# Side-chain preferences at a nanobody interface with a DUF2750 protein

The target is a DUF2750 domain-containing protein from Bacillota. The site considered here combines a helix bearing acidic and aromatic side chains, hydrophobic residues on neighbouring strands, and adjoining loops.

Target sequence: MELDLIINSKRRYENFIKRVSESKTVWGLKGEDGWCVCESNEYEDTVVILFWSDEAYARQCAVEEWSHYKPTSIPLEEFMNNWIYGMNEDELLVGVNWNAKLIGLEVEPYDLLKELEETLGK

Starting nanobody (VHH): QLQLVESGGGLVQAGGSLRLSCTASGSLGAHGWFRQGPGKEREFVAVIYVMSGRIYYVDSVKGRFTISRDNAKNTLYLQMNSLKSEDTAVYYCAARDFSDRNTDYWGKGTRVTVSS

Backbone model:
């Protein structure tokens, strides 16, 4: 049900914030041709880059056409200090802890940064 | 430390074509070309944002130049068609590392001379 998917997407987003703040690690999917991205579900001509709080979550999405991607860690400090700004310059949206059906919230890089900073007490 | 190696420059008559290439080491967020003509400041030519695939050109080259990338080889290309004398310049490959928020990586440049 769509409402259930939205509630679960918000829960998975909040779980990302909590878990990466604790582990200090962000996971993406990386292949030879770059990092895993997809088209936005909400906006035309908009690309979403994907990250997960845990290696297992990322691996669950590395299936079918994405089976050549490998879970790859990024230090949280590098993510916050560098990746966020690059993603904003590239006009990307960010999807975090999307499920294996690629359902989840799409957020602006700076909005994600703000929530991470608030959680870390910055 | 990102390394950039350009090639493909040379002497060509007006109306001719050249293809520049630039191979990078390391991860990129943006990869592009700049040029500096005789007695001029360095100017932007074209860029690809690697993640989104978005491409931008300076107006003076639109329709004549085509930028592209081979992501597996980490190699940037600039196909230059219908060349004009005002395209004469040293062409520089430039890149920004996605994990670093400045654009301080530059190649040595490759010279393009368009004769009339």
């Amino acid at each position: 049900m769509e409402l259930d998917l939205i509630i679960n997407s918000k829960r998975r987003y909040e779980n990302f914030i909590k878990r990466v703040s604790e582990s200090k690690t962000v996971w993406g999917l990386k292949g030879e041709d770059g990092w895993c991205v997809c088209e936005s579900n909400e906006y035309e001509d908009t690309v979403v880059i994907l990250f997960w709080s845990d290696e297992a979550y990322a691996r669950q999405c590395a299936v079918e056409e994405w089976s050549h991607y490998k879970p790859t860690s990024i230090p949280l400090e590098e993510f916050m200090n560098n990746w966020i700004y690059g993603m904003n310059e590239d006009e990307l949206l960010v999807g975090v802890n999307w499920n294996a059906k690629l359902i989840g919230l799409e957020v602006e890089p700076y909005d994600l940064l703000k929530e991470l900073e608030e959680t870390l007490g910055k | 430390q990102l390394q950039l190696v350009e090639s493909g420059g040379g002497l060509v008559q007006a109306g001719g074509s050249l293809r520049l290439s630039c191979t990078a080491s390391g991860s990129l967020g943006a990869h592009g070309w700049f040029r500096q003509g005789p007695g001029k400041e360095r100017e932007f030519v074209a860029v690809i944002y690697v993640m989104s695939g978005r491409i931008y050109y300076v107006d003076s080259v639109k329709g004549r130049f085509t930028i592209s990338r081979d992501n597996a080889k980490n190699t940037l290309y600039l196909q230059m068609n219908s060349l004009k004398s005002e395209d004469t310049a040293v062409y520089y490959c430039a890149a920004r590392d996605f994990s670093d928020r400045n654009t301080d990586y530059w190649g040595k440049g490759t010279r393009v001379t368009v004769s009339s």

Residues are numbered sequentially along each chain, not by an antibody scheme. Every structure and binding effect described here is a computational prediction, not a measurement. Each round makes substitutions in the parent, the best nanobody so far.

At the start, the binder's second complementarity-determining region (CDR2) spans the target's strands and its acidic Glu89, Asp90 and Glu91, while CDR3 lies along the helix.

## The acidic end of the helix

Round 1 pairs p.Gly29Asn in CDR1 with p.Arg96Lys in CDR3, and the variant ranks better, becoming the parent. Binder Gly29 only grazes target Asp90, and binder Arg96 forms a salt bridge with target Glu89; neither replacement holds a steady contact. Elsewhere, binder Tyr56 gains a hydrogen bond to target Glu91 and CDR3 gains packing, while CDR2 loses backbone hydrogen bonds to target Asp90. The benefit may be indirect, but these contacts do not clearly explain it.

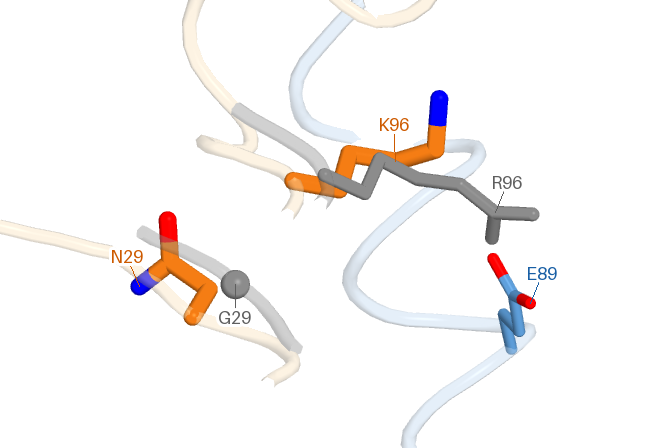
The substitutions p.Arg96Lys and p.Gly29Asn with target Glu89; in close-ups, old side chains are gray, new ones orange and target residues blue. Here and below, any dashes link polar atoms that lie close in one sampled model; the text goes by what most predictions agree on, which may be fewer bonds.

Round 2 introduces p.Tyr49Trp and p.Arg101Gly, for a large predicted loss. In the parent, Tyr49 of CDR2 packs against target Glu89 and Asp90 and hydrogen-bonds to Glu89, while Arg101 of CDR3 engages target Asn81, Asn82 and Tyr85. The variant cannot be placed reliably. Tryptophan is bulkier and lacks tyrosine's hydroxyl, and glycine removes a side chain altogether, so either could be responsible.

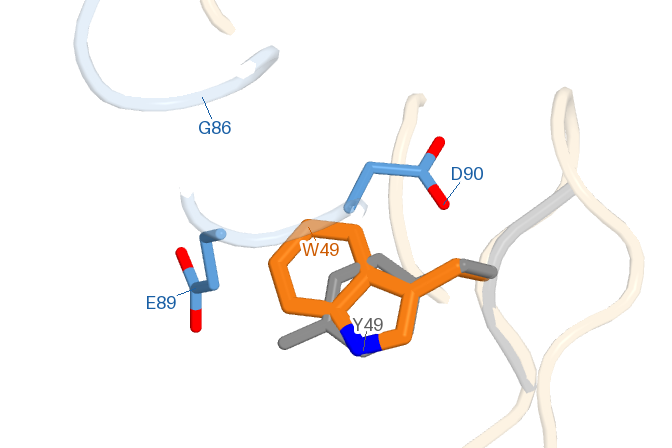
The substitution p.Tyr49Trp, overlaid on the parent's pose, with target Gly86, Glu89 and Asp90.

With p.Ser52Asn and p.Ser99Thr, round 3 comes out far behind in the prediction. Binder Ser52 hydrogen-bonds to target Asp90, and the backbone of binder Ser99 to target Asn82. No dependable complex emerges for the variant. Both replacements remain polar but are larger, suggesting that at least one position has little spare room.

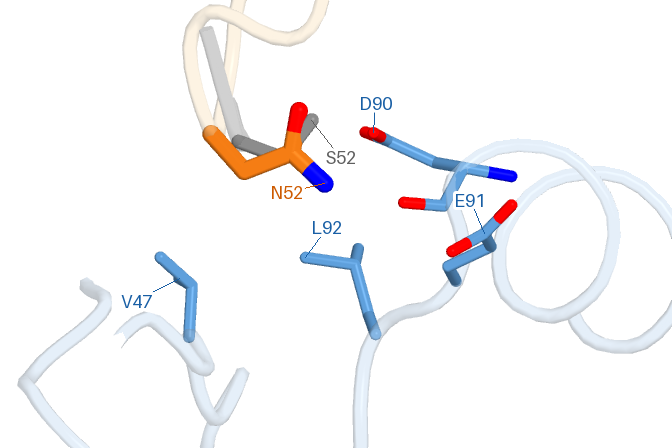
The substitution p.Ser52Asn on the parent's pose, beside target Val47, Asp90, Glu91 and Leu92.

Round 4 combines p.Tyr49Glu with p.Asp100Asn and is predicted to bind far worse. Its placement is uncertain, but in the parent Asp100 only brushes target Asn82. The likelier cause is binder Glu49, which would replace an aromatic ring with a negative charge beside target Glu89 and Asp90.

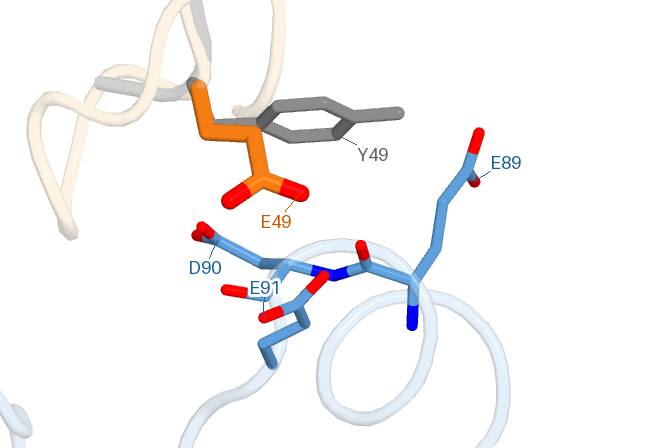
The substitution p.Tyr49Glu on the parent's pose, with target Glu89, Asp90 and Glu91.

## The hydrophobic patch and the helix face

In round 5, p.Met51Leu and p.Ile55Thr in CDR2 give a predicted gain, and both are carried forward. Binder Met51 rests on a hydrophobic patch of target Trp35, Val37, Ile49 and Leu92; leucine retains these contacts except with Trp35. Position 55 makes no lasting contact before or after. Leucine may suit the patch because it is nonpolar and less flexible than methionine, although its effect cannot be separated from that of Thr55.

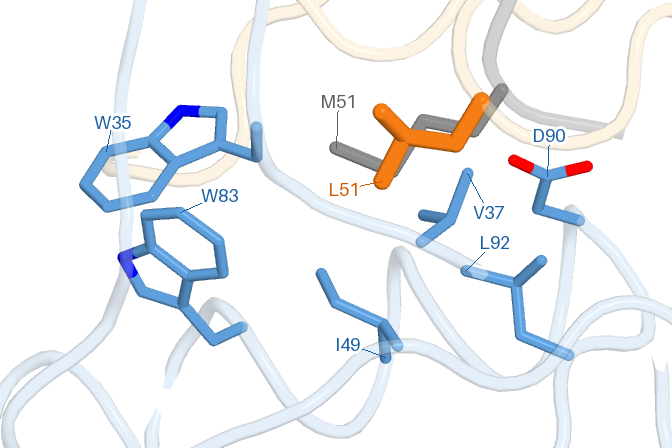
The substitution p.Met51Leu among target Trp35, Val37, Ile49, Trp83, Asp90 and Leu92.

Round 6 brings together p.Asn29Leu, p.Tyr49Asn and p.Arg101Leu, and ranks far worse. The variant has no reliable placement. Binder Asn29 is only a marginal contact in the parent, so the other changes look more costly: Asn49 lacks the ring that lies against target Glu89 and Asp90, and the Leu101 side chain cannot reproduce arginine's hydrogen bond to the backbone of target Asn81.

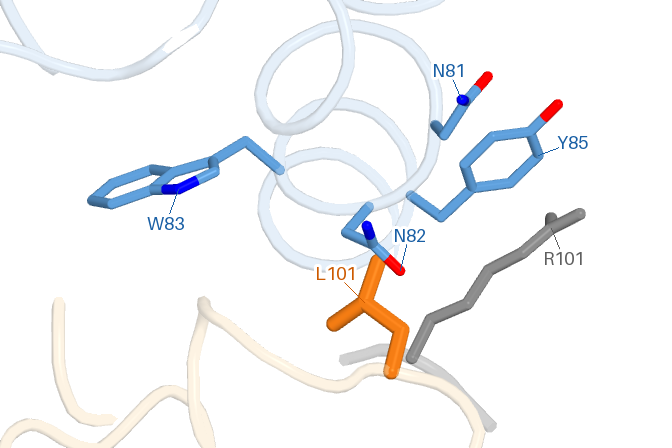
The substitution p.Arg101Leu on the parent's pose, with target Asn81, Asn82, Trp83 and Tyr85.

The substitutions of round 7, p.Leu51Arg and p.Phe98Met, are together expected to hurt greatly. The nanobody adopts a different pose, with its Arg51 against target Tyr43, away from the hydrophobic patch. Binder Met98 finds no steady partner, whereas Phe98 covers target Trp83, Gly86 and Met87. The cost of burying a charge in the patch plausibly drives the shift.

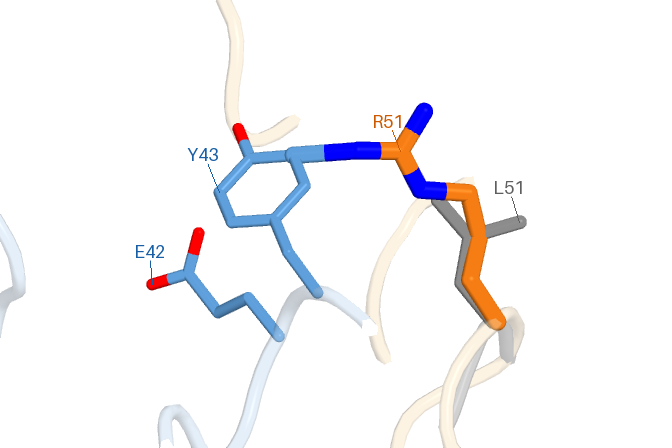
The substitution p.Leu51Arg with target Glu42 and Tyr43, the parent overlaid on the variant's pose.

Round 8 applies p.Ser52Thr, p.Ser99Pro and p.Arg101Pro, and the predicted loss is large. The backbones of binder Ser99 and Arg101 both hydrogen-bond to target Asn82. Proline has no amide hydrogen and restricts loop shape, so it may disrupt this arrangement, while binder Thr52 may disturb the bond to target Asp90. The modelled complex is too uncertain to distinguish these explanations.

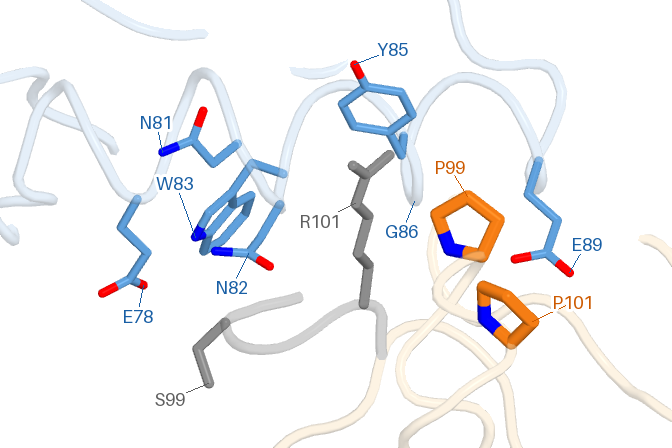
The substitutions p.Ser99Pro and p.Arg101Pro on the parent's pose, with target residues including Glu78, Asn81, Asn82 and Tyr85.

In round 9, p.Asn29Tyr and p.Ser99Asp leave the ranking about unchanged, and the parent is retained. Binder Tyr29 adds packing against target Gly86 and Glu89 and a hydrogen bond to the latter. Binder Asp99 keeps the backbone bond to target Asn82 but brings a like charge close to target Glu78. The added contacts and the repulsion may offset each other.

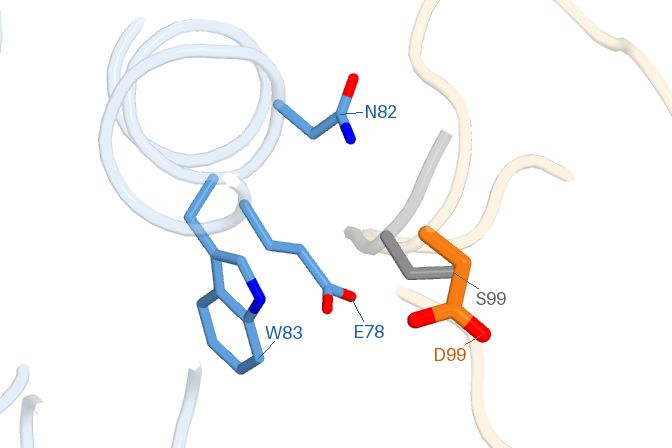
The substitution p.Ser99Asp with target Glu78, Asn82 and Trp83.

## Around target Asp90 and the interface rim

Round 10, with p.His31Met in CDR1 and p.Ser52Thr, is predicted to bind far worse. No trustworthy pose results. Since binder His31 has no steady target contact, suspicion falls on Thr52, whose extra methyl group could misalign the hydroxyl that bonds to target Asp90. An effect of Met31 on the nanobody's own structure remains possible.

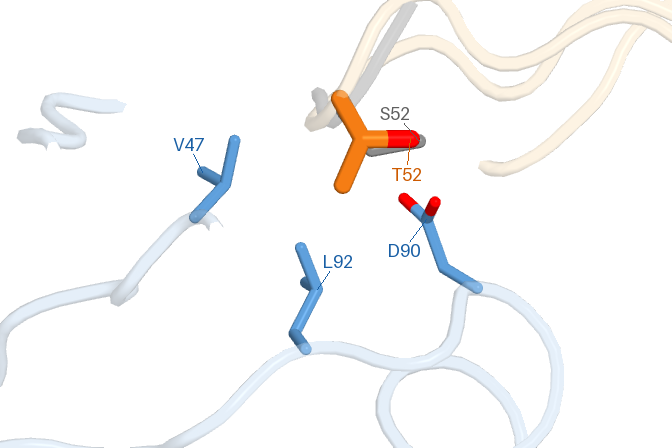
The substitution p.Ser52Thr on the parent's pose, with target Val47, Asp90 and Leu92.

Round 11 introduces p.Tyr49Leu and p.Asp100Tyr and comes out far behind in the prediction. Binder Leu49 offers neither a flat ring nor a hydroxyl to target Glu89, and Tyr100 adds bulk where aspartate only skims target Asn82. With the complex poorly defined, either explanation is tentative.

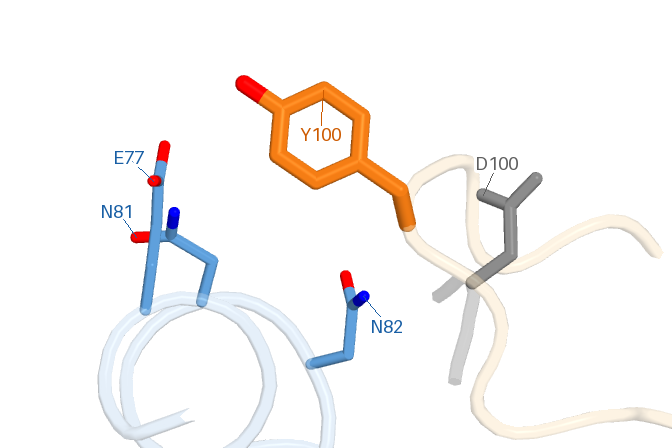
The substitution p.Asp100Tyr with target Glu77, Asn81 and Asn82.

The round 12 variant, carrying p.Tyr49Arg, p.Ser52Asn and p.Lys96Tyr, ranks far worse. Arginine might seem suited to an acidic surface, yet no convincing pose is found. Binder Lys96 scarcely reaches target Glu89 in the parent, so the loss more probably reflects replacing Tyr49 and Ser52, both partners of target Asp90.

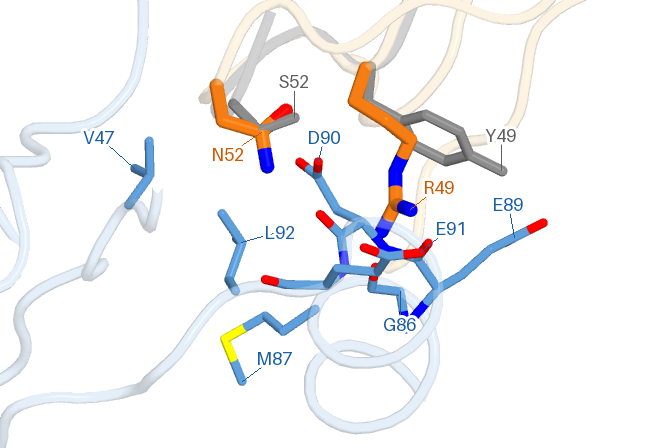
The substitutions p.Tyr49Arg and p.Ser52Asn on the parent's pose, with target residues including Val47, Glu89, Asp90 and Glu91.

Round 13 combines p.Ser27Asn, p.Tyr56Asn and p.Phe98Met and comes out ahead in the prediction, becoming the parent. In CDR1, Ser27 hydrogen-bonds to target Lys30, whereas the longer Asn27 both bonds to and packs against target Trp35. Binder Asn56 gives up a faint contact with target Glu91, and Met98 retains packing only with target Trp83. Binder Ser99 gains a hydrogen bond to target Glu78, while Tyr49 loses its bond to target Glu89. The Trp35 contact is a plausible source of the gain, though it is not isolated. The tolerance of Met98 here also points to Arg51 as the main problem in round 7.

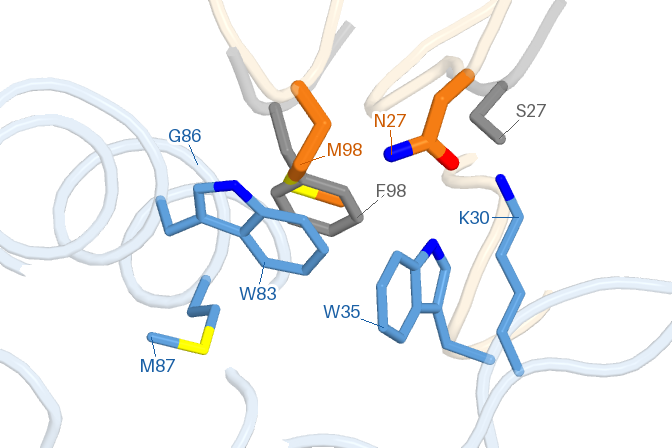
The substitutions p.Phe98Met and p.Ser27Asn with target Lys30, Trp35, Trp83, Gly86 and Met87.

## Charged and nonpolar partners of CDR2

In round 14, p.Arg54Lys and p.Ser99Arg produce a large predicted loss. Binder Lys54 preserves the salt bridge to target Glu91 but not arginine's packing against it. Binder Arg99 still lies against target Glu78 and keeps its backbone bond to target Asn82, but loses serine's hydrogen bond to Glu78 without forming a salt bridge. These modest changes do not fully explain so large an effect.

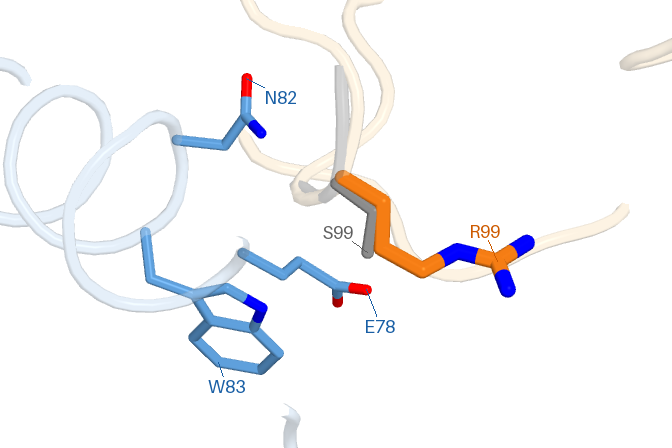
The substitution p.Ser99Arg with target Glu78, Asn82 and Trp83.

Round 15 pairs p.Asn29Ile with p.Tyr49Arg and is predicted to bind far worse. Binder Ile29 touches target Gly86 as asparagine does. Binder Arg49 gains a salt bridge to target Asp90 but ceases to pack against Glu89, and binder Asn27 and Leu51 lose target Trp35 and Val37, respectively. The salt bridge and new framework hydrogen bonds to target Glu32 and Asp33 apparently cannot compensate for the disturbed fit.

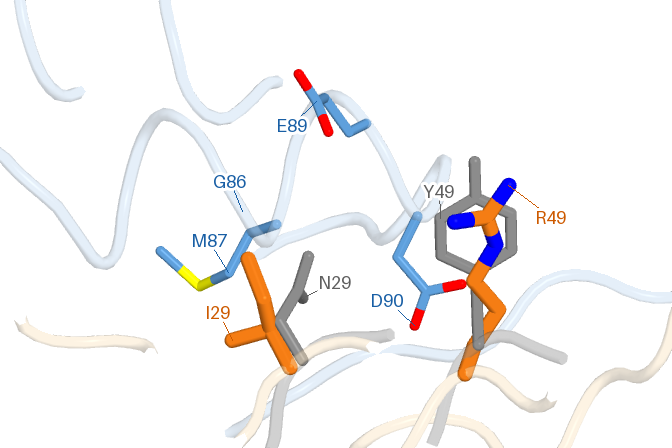
The substitutions p.Asn29Ile and p.Tyr49Arg with target Gly86, Met87, Glu89 and Asp90.

For round 16, p.Leu51Tyr and p.Ser99Pro are jointly expected to hurt severely. The variant cannot be positioned with confidence. Binder Tyr51 may be too large and polar for the hydrophobic patch, and Pro99 lacks the hydroxyl and backbone amide hydrogen that serine offers to target Glu78 and Asn82.

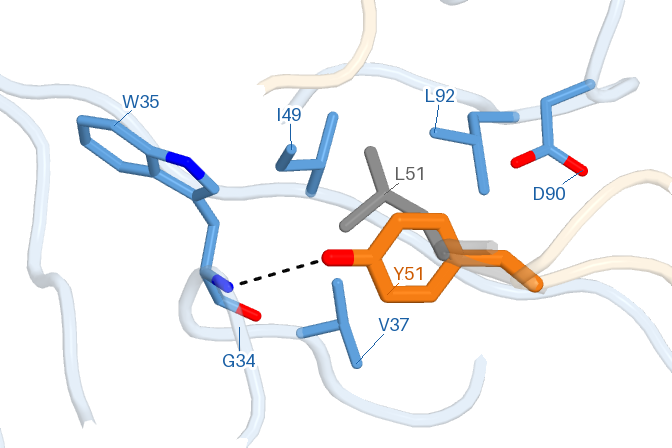
The substitution p.Leu51Tyr with target Gly34, Trp35, Val37, Ile49, Asp90 and Leu92.

Round 17 applies p.Leu51Asn and p.Arg54His and ranks far worse. Its pose is unreliable, but binder Asn51 would put a polar amide on the nonpolar patch. Binder His54, shorter than arginine and mostly neutral, is unlikely to sustain the salt bridge to target Glu91.

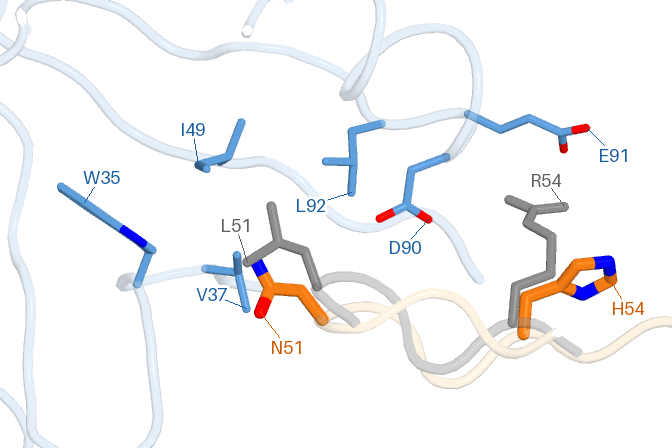
The substitutions p.Leu51Asn and p.Arg54His on the parent's pose, with target Trp35, Val37, Ile49, Asp90, Glu91 and Leu92.

## The interface as a whole

The best design is the round 13 variant, carrying p.Ser27Asn, p.Gly29Asn, p.Met51Leu, p.Ile55Thr, p.Tyr56Asn, p.Arg96Lys and p.Phe98Met. It ranks far better than the start, and its interface is predicted with confidence.

Final nanobody: QLQLVESGGGLVQAGGSLRLSCTASGNLNAHGWFRQGPGKEREFVAVIYVLSGRTNYVDSVKGRFTISRDNAKNTLYLQMNSLKSEDTAVYYCAAKDMSDRNTDYWGKGTRVTVSS

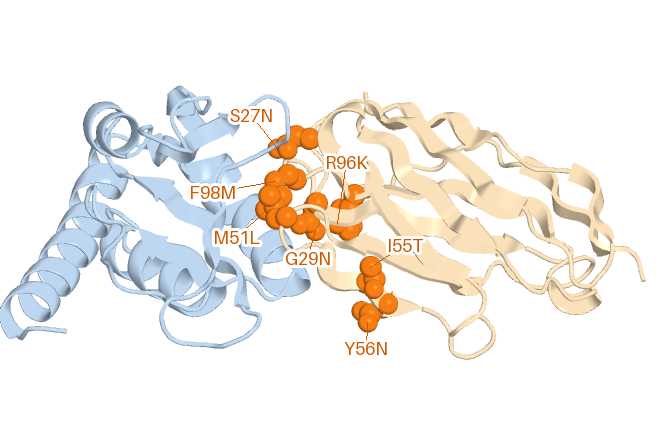
The final complex, with the target pale blue, the binder pale orange and side chains that differ from the start as orange spheres.

Because every round changes several residues, preferences at single positions are inferences. In CDR2, the predictions favour a medium-sized nonpolar side chain, Leu51, on target Trp35, Val37, Ile49 and Leu92. Around it, they favour aromatic Tyr49 against target Glu89 and Asp90, the small hydroxyl of Ser52 at target Asp90, and Arg54 paired with target Glu91.

Along the helix, they favour a hydrophobic binder residue 98, methionine or phenylalanine, on target Trp83. Binder Ser99 and Arg101 supply hydrogen bonds across target Glu78, Asn81 and Asn82, with the arginine also lying against target Tyr85. At the rim, the amide of binder Asn27 suits target Trp35, and binder position 29 appears more permissive.

The predictions argue against replacing binder Tyr49, enlarging Ser52, placing charged, polar or bulky residues at position 51, or introducing proline where CDR3 meets the helix. Although the site is acidic, every variant that introduces an arginine ranks far worse, so the predictions appear to favour close fit and well-placed hydrogen bonds over added positive charge.